The target is the WSC domain of xylosyltransferase sqv-6 from Caenorhabditis briggsae: IDQRIGCFLDKKDARVLKEFEYKFPQSNSKSTCRKNCYKAGFLYYGLEFGLECFCGNDVANATEIDSGECRNYKCPGAEDEFCGGFNAVEIFRTD

The starting antibody Fv, with its heavy (HC) and light (LC) chains each numbered sequentially: VH: QVQLVQSGAEVKKPGASVKVSCKAFGYTFNAFYIHWVRQAPGQGLEWVGWIYRDPDNTNYAQKFQGRVTMTRDTSISTAYMELSRLRSDDTAVYYCARLSPTGTEEEIWGQGTMVTVSS VL: DIQMTQSPSSVSASVGDRVTIACRASESVSSVVNWYQQRPGKAPQLLIYAAGLLQSGVPSRFSGSGSGTDFTLTINSLQPEDFATYYCQQSTDRTLTFGGGTKLEIK

In silico complex, binder last:
């Protein structure tokens, strides 16, 4: 159902999805992040650190890492979903 | 479950260094960051820094820049914090911890390591 | 580094009282504020995350609120087991700062 791209190493000074960031400390989820990034016109959304939602149009030059590193924080807005890792962004298409 | 077990108490003289270990028991050590937090006797909590994945992925509180080094040995699931040029005001209990920023996972704290710096 | 200024430094109160503890950030932290309880001789335990959400197993007499720079922890109907020191903490951008703590003494 979700069009997953992968789990990628991510840092504040070298974001994979760098066009926009939302913080949803109480409601972050695949649905919440996808809807906001899609409405804003971005091709990709990414979940990180439980509460962070990144939007962007390019995943080139990203370092893919083990998918388990993106399963460290459950989503505050959907306890059956994971919202990335400490410095690990899980990226999906918005469409 | 993940458990963090720290090395024993240390007594040091001013100017020395101390290296505290934090061994993780459980499945997900490499997928988690490790924070270090200290607490001087009768004082509040003070964040020292974190290490994530490897020695080059660290972040230290400004107060400790240049004196602290955090490393890890993944083969034995152990993180280390080394503090150099010790002063008497470095006397504290040092905790390692895995934190939960969303609150949806249980936080894991080590038992603490008392480091005493006295002349 | 973002500073967290916590007040008061200590409170004496009776069982059943309502206690409010305040925490002010030196700059906006986007509600990425947690509250910890620490009993003597123990490691801190997370009570409240995201400014107002209760950690699993925390009694409903605890609540948190606030946004931007001003945050509060409230304990309604204080119980004897609530004797502890309480800390606010921000974790914006993966750096952490704790408040100075509030020691709650029960008369």
């Amino acid at each position: 159902i979700d069009q997953r791209i992968g789990c990628f190493l991510d840092k504040k000074d070298a974001r994979v999805l760098k066009e926009f960031e939302y913080k949803f400390p109480q409601s972050n989820s695949k649905s919440t992040c996808r809807k906001n990034c899609y409405k804003a016109g971005f091709l990709y959304y990414g979940l990180e650190f439980g509460l962070e939602c990144f939007c962007g149009n390019d995943v080139a030059n990203a370092t893919e890492i083990d998918s388990g590193e993106c399963r460290n924080y459950k989503c505050p807005g959907a306890e059956d979903e994971f919202c990335g890792g400490f410095n690990a962004v899980e990226i999906f298409r918005t469409d | 479950q993940v458990q963090l077990v720290q090395s024993g108490a240390e007594v040091k003289k001013p100017g020395a260094s101390v290296k505290v270990s934090c061994k993780a028991f459980g499945y997900t050590f490499n997928a988690f960051y490790i924070h270090w937090v200290r607490q001087a006797p009768g004082q509040g909590l003070e964040w020292v820094g974190w290490i994530y994945r490897d020695p080059d992925n660290t972040n230290y509180a400004q107060k400790f820049q240049g004196r602290v080094t955090m490393t890890r040995d993944t083969s034995i699931s152990t993180a280390y914090m080394e503090l150099s040029r010790l002063r008497s005001d470095d006397t504290a209990v040092y905790y390692c911890a895995r934190l939960s920023p969303t609150g949806t996972e249980e936080e894991i704290w080590g038992q603490g390591t008392m480091v005493t710096v006295s002349s | 580094d973002i500073q967290m200024t916590q007040s008061p430094s200590s409170v004496s109160a009776s069982v059943g009282d309502r206690v409010t503890i305040a925490c002010r950030a030196s700059e906006s932290v986007s509600s990425v504020v947690n509250w910890y309880q620490q009993r003597p001789g123990k490691a801190p335990q997370l009570l409240i995350y995201a400014a107002g959400l209760l950690q699993s197993g925390v009694p409903s007499r605890f609540s948190g609120s606030g946004s931007g720079t001003d945050f509060t922890l409230t304990i309604n109907s204080l119980q004897p087991e609530d004797f502890a020191t309480y800390y606010c903490q921000q974790s914006t951008d993966r750096t952490l700062t704790f408040g100075g703590g509030t020691k709650l003494e029960i008369k």

All structures and binding effects here are computed predictions, not measurements.

Q: What does HC Thr104Asn, in CDR-H3, do to the starting template?

A: Predicted binding is greatly reduced. The threonine rests against target Lys74, but the mutant cannot be placed reliably on the target, so its contacts offer no explanation.

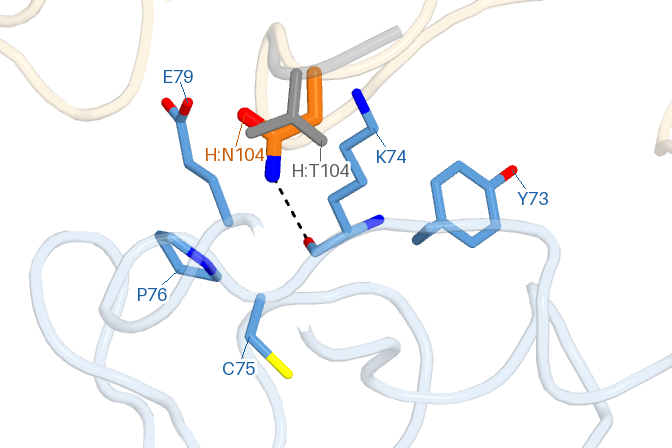
HC Thr104Asn near target Lys74 and Pro76, with the old side chain gray, the new one orange and target residues blue. The close-ups each come from a single predicted structure, whose polar contacts are dashed; the text counts only contacts that most of the models share.

Q: How does LC Gly52Leu/Asp93Trp, in CDR-L2 and CDR-L3, fare?

A: It is predicted to be severely damaging. The glycine grazes target Gln26, and the aspartate forms a salt bridge with target Lys23. Lost charge pairing or added bulk could be responsible, but the mutant's pose is uncertain.

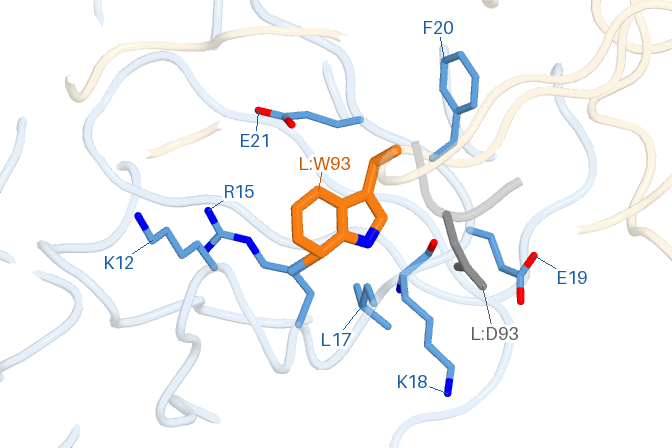
LC Asp93Trp, with the old binder overlaid on the new pose, near target Lys12, Arg15 and Glu19.

Q: What about HC Thr104Trp?

A: This is predicted to be tolerated. Tryptophan keeps the contact with target Lys74 and reaches Pro76 and Glu79. The extra packing brings no evident benefit, and the template stays.

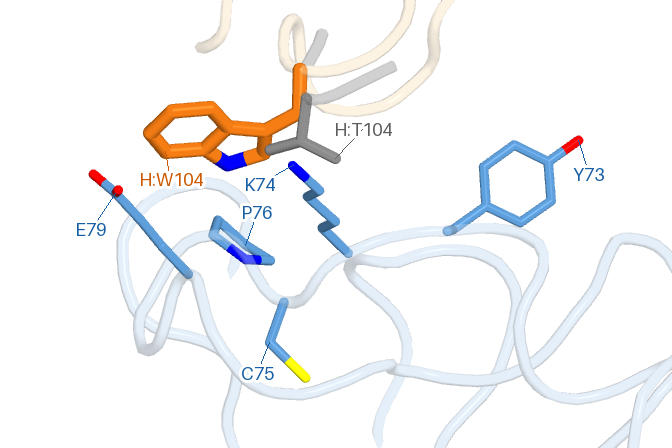
HC Thr104Trp beside target Lys74, Pro76 and Glu79.

Q: What happens with HC Tyr52Phe, in CDR-H2?

A: Predicted binding is improved, and this mutant becomes the template. Without its hydroxyl, the ring still meets target Phe86 but leaves Asn87. Elsewhere, HC Thr102 gains target Leu51, while HC Glu105 gains target Tyr73 and a hydrogen bond to the Lys74 backbone, so the benefit may be indirect.

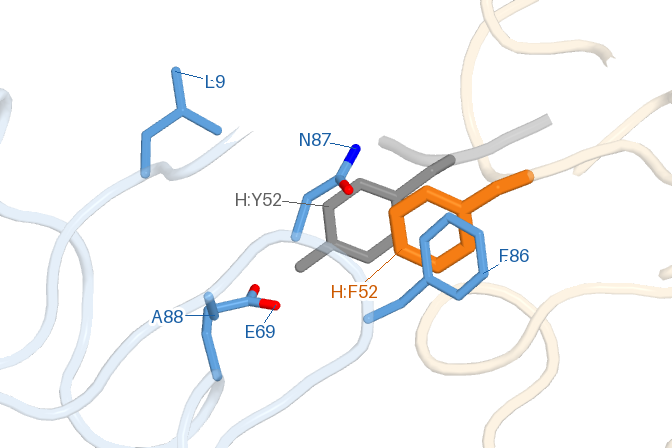
HC Tyr52Phe beside target Phe86 and Asn87.

Q: How does LC Leu53Lys/Arg94Tyr, in CDR-L2 and CDR-L3, compare?

A: It underperforms badly in silico, with no dependable pose. In the template, the leucine lies against target Gln26, and the arginine pairs with target Glu48 and Glu52 while touching Phe49 and Phe86. Either substitution could contribute.

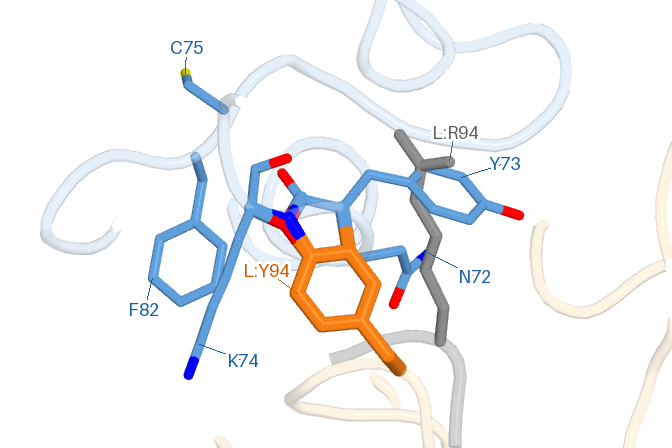
LC Arg94Tyr, with the old binder superposed on the new pose, near target Asn72, Tyr73 and Lys74.

Q: And HC Thr102Asn, in CDR-H3, with LC Leu53Lys?

A: The predicted effect is strongly negative. The threonine nestles against target Gly50, Leu51 and Pro76, a nonpolar patch that may suit asparagine poorly. However, the mutant has no trustworthy placement, and the lysine is equally suspect.

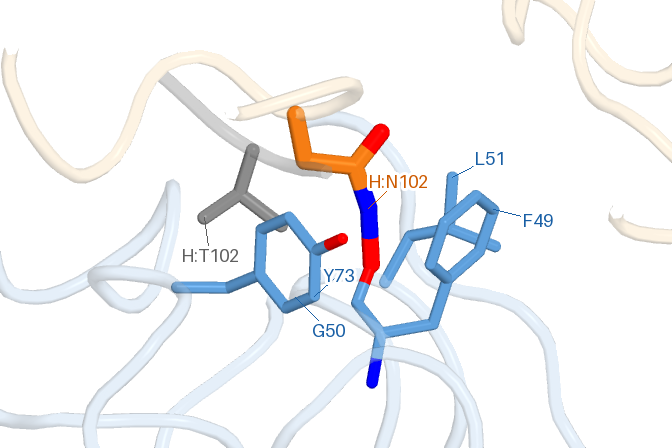
HC Thr102Asn, with the old binder laid over the new pose, near target Phe49, Gly50 and Leu51.

Q: What follows from HC Tyr33Pro/Phe52Asn, in CDR-H1 and CDR-H2?

A: Predicted binding is reduced. Both new residues still touch target Phe86, and asparagine hydrogen-bonds to its backbone, but proline lacks tyrosine's contact with target Phe49. CDR-H3 also loses contacts with target Tyr73 and Pro76. New hydrogen bonds apparently do not repay the lost packing.

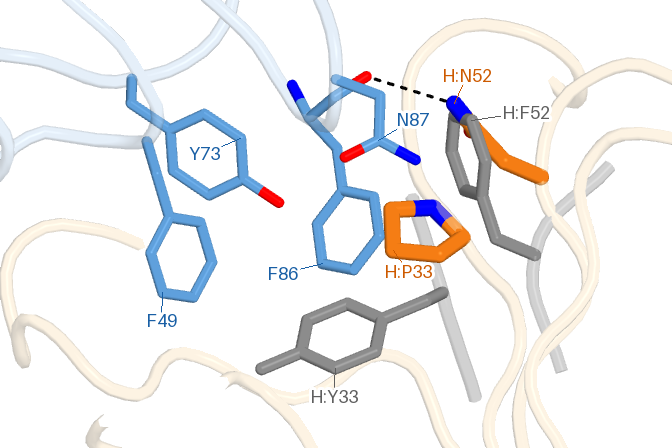
HC Tyr33Pro/Phe52Asn beside target Phe49, Tyr73 and Phe86.

Q: Where does HC Ala31Leu/Phe52Val, in the same loops, land?

A: It is predicted to be very damaging. Alanine brushes target Asn72, whereas leucine finds no stable partner. Valine retains target Phe86, but other contacts rearrange: HC Tyr33 loses target Phe49, and HC Thr102 loses target Leu51. A ring at HC 52 may help seat the loops, though this pair cannot establish that.

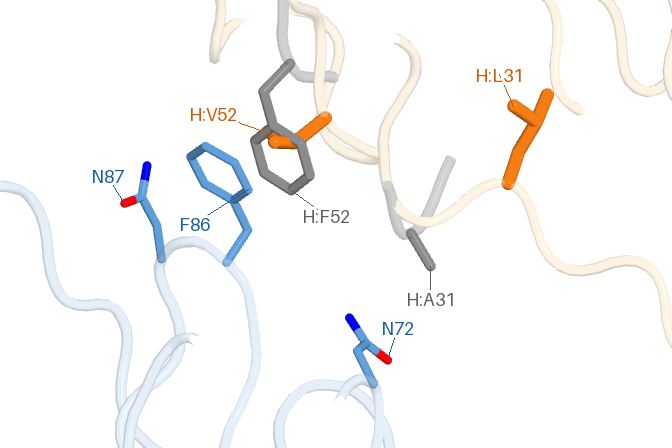
HC Ala31Leu/Phe52Val beside target Asn72, Phe86 and Asn87.

Q: What does LC Arg94Tyr do alone?

A: Its predicted effect is negative. Tyrosine keeps the packing against target Phe49 and Phe86 and hydrogen-bonds to Arg15 and Glu52. Being neutral, it cannot form arginine's salt bridges with target Glu48 and Glu52, which here probably outweigh any repulsion from nearby Arg15.

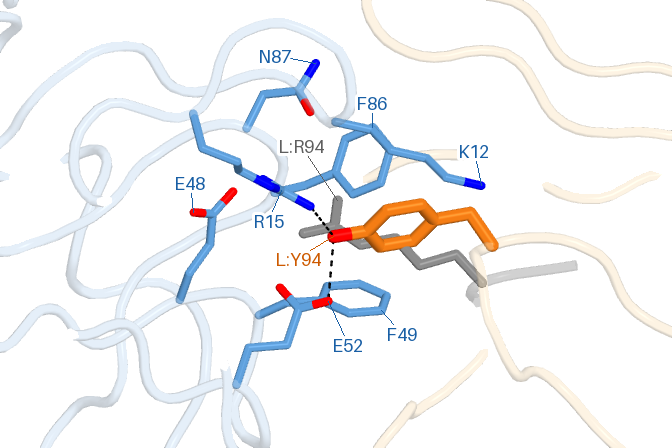
LC Arg94Tyr among target Arg15, Glu48, Glu52 and Phe86.

Q: What comes of HC Tyr33Ile with LC Leu53His?

A: The pair outperforms the template in silico and replaces it. Isoleucine holds target Phe86 but gives up Phe49, histidine takes over leucine's contact with target Gln26, and HC Pro101 gains target Leu51. These shifts do not clearly explain the gain or single out either substitution.

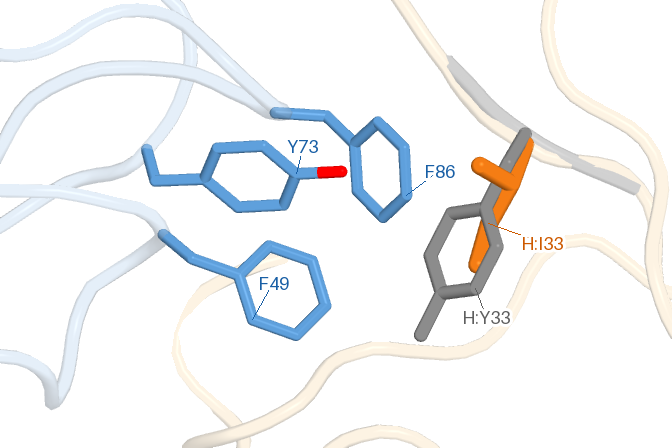
HC Tyr33Ile beside target Phe49, Tyr73 and Phe86.

Q: How does this template respond to HC Thr104Asn with LC Arg94Tyr?

A: Predicted binding is essentially unchanged, so neither is kept. Tyrosine again trades salt bridges for hydrogen bonds. Asparagine exchanges packing on target Lys74 and Pro76 for hydrogen bonds to the backbone of Lys74 and Cys75. Each substitution underperforms alone on an earlier template, so context seems to matter.

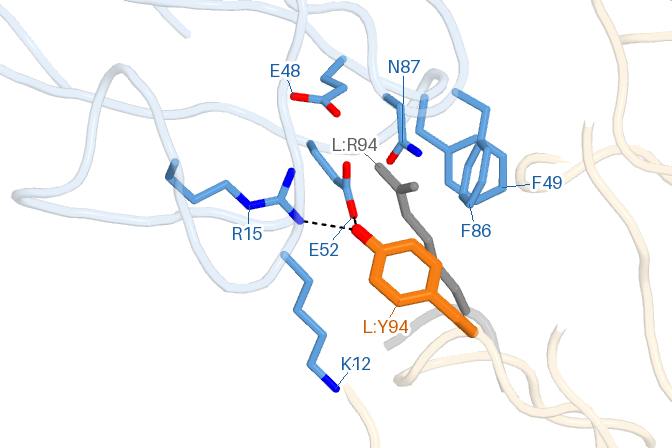
LC Arg94Tyr among target Arg15, Glu48, Phe49 and Glu52.

Q: What of LC Ser31Val/Arg94Tyr, in CDR-L1 and CDR-L3?

A: The predicted effect is about neutral, and the template stands. Serine only skims target Pro25, while valine sits against both Pro25 and Gln26. That may offset the salt bridges lost at LC 94 and between LC Asp93 and target Lys23.

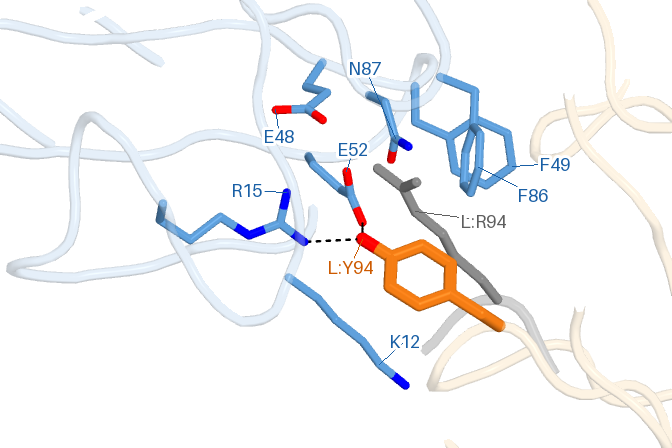
LC Arg94Tyr among target Lys12, Phe49, Glu52 and Phe86.

Q: How about HC Glu105Met, in CDR-H3, with LC Val32Trp, in CDR-L1?

A: Predicted binding is sharply reduced, and no convincing pose emerges. The glutamate touches target Tyr73 and hydrogen-bonds to the Lys74 backbone, while the valine fits against target Pro25 and Leu51. Methionine may forfeit that bond, or tryptophan may be too large.

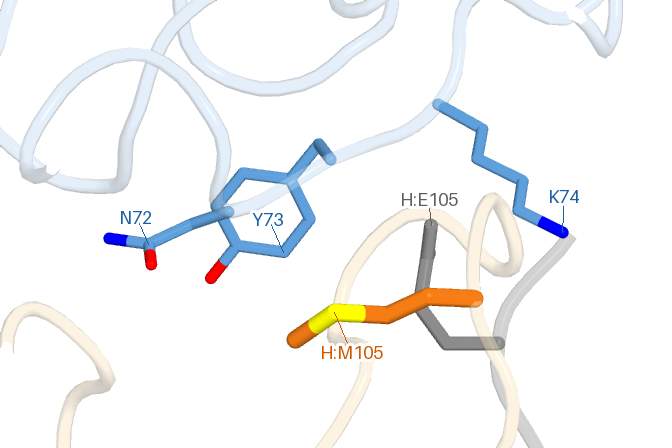
HC Glu105Met near target Asn72, Tyr73 and Lys74.

Q: What is the effect of HC Ile33Pro/Thr104Asn?

A: It is predicted to be advantageous, and both substitutions enter the template. Proline keeps target Phe86, and asparagine keeps target Lys74 but not Pro76. HC Phe52 gains target Asn87, and LC Arg94 recovers a hydrogen bond to the target Phe86 backbone. Better seating around Phe86 is plausible, though neither substitution can take sole credit.

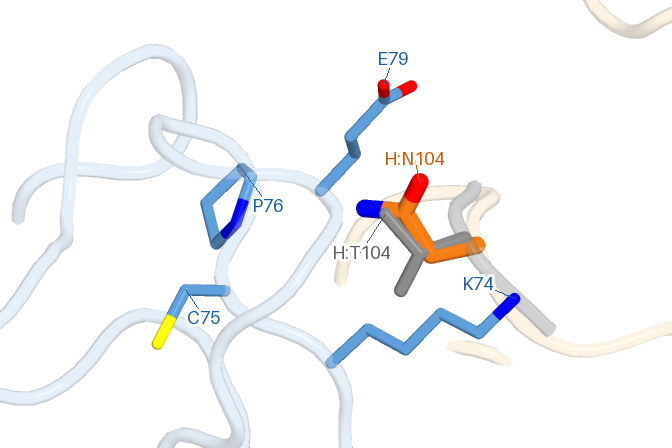
HC Thr104Asn beside target Lys74, Cys75 and Pro76.

Q: How does HC Arg53Lys, in CDR-H2, fare with LC Ala50Tyr, in CDR-L2?

A: The pair is predicted to be tolerated but is not carried forward. Lysine preserves the positive charge and the salt bridge with target Glu69. Tyrosine covers target Pro25 and Gln26 as alanine does; the backbone hydrogen bond to Gln26 disappears, while LC His53 gains a hydrogen bond to that residue.

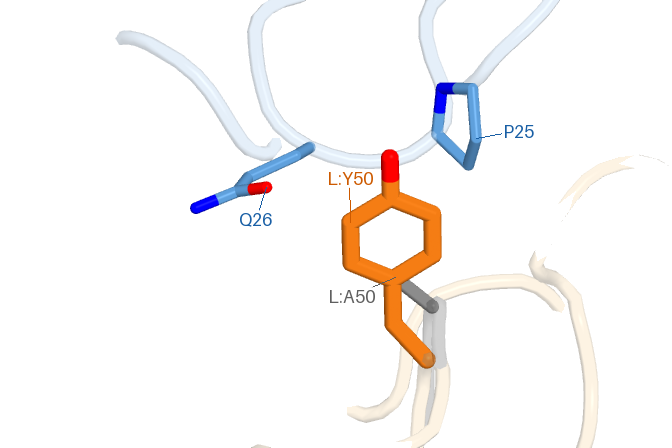
LC Ala50Tyr beside target Pro25 and Gln26.

Q: What results from HC Asp56Trp, in CDR-H2, with LC Arg94Tyr?

A: This mutant underperforms in silico. Neither residue at HC 56 engages the target consistently. The likelier cause is LC 94, which loses its salt bridges and its hold on target Phe86, while LC Asp93 parts from target Lys23.

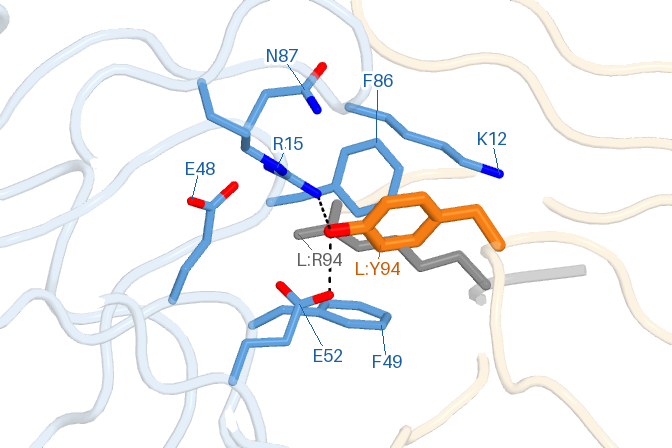
LC Arg94Tyr among target Glu48, Phe49, Glu52 and Phe86.

The best design carries HC Tyr33Pro/Tyr52Phe/Thr104Asn and LC Leu53His, has a confidently modelled interface and far outperforms the start in silico: VH: QVQLVQSGAEVKKPGASVKVSCKAFGYTFNAFPIHWVRQAPGQGLEWVGWIFRDPDNTNYAQKFQGRVTMTRDTSISTAYMELSRLRSDDTAVYYCARLSPTGNEEEIWGQGTMVTVSS VL: DIQMTQSPSSVSASVGDRVTIACRASESVSSVVNWYQQRPGKAPQLLIYAAGHLQSGVPSRFSGSGSGTDFTLTINSLQPEDFATYYCQQSTDRTLTFGGGTKLEIK

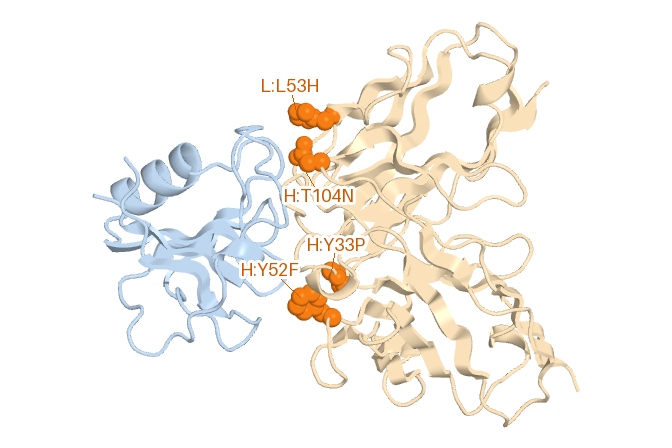
The whole final complex, with the target pale blue, the binder pale orange and side chains that differ from the start as orange spheres.

Against this target, the predictions favor nonpolar packing around its Phe86, supplied by HC Trp50, phenylalanine at HC 52 and, in the right company, isoleucine or proline at HC 33. HC Pro101 and Thr102 cover the patch around target Phe49, Leu51 and Tyr73, and HC Glu105 bonds to the target Lys74 backbone. LC Val32, Ala50 and His53 cover target Pro25 and Gln26.

They also favor complementary charges: arginine at LC 94 for target Glu48 and Glu52, arginine or lysine at HC 53 for target Glu69, and probably aspartate at LC 93 for target Lys23. HC 104 can accommodate threonine or tryptophan, and asparagine depending on context. Tyrosine at LC 94 never appears in an improved mutant. On the weaker evidence of paired substitutions, the predictions discourage small side chains at HC 52, asparagine at HC 102, methionine at HC 105, lysine at LC 53 and added bulk at LC 32, 52 or 93.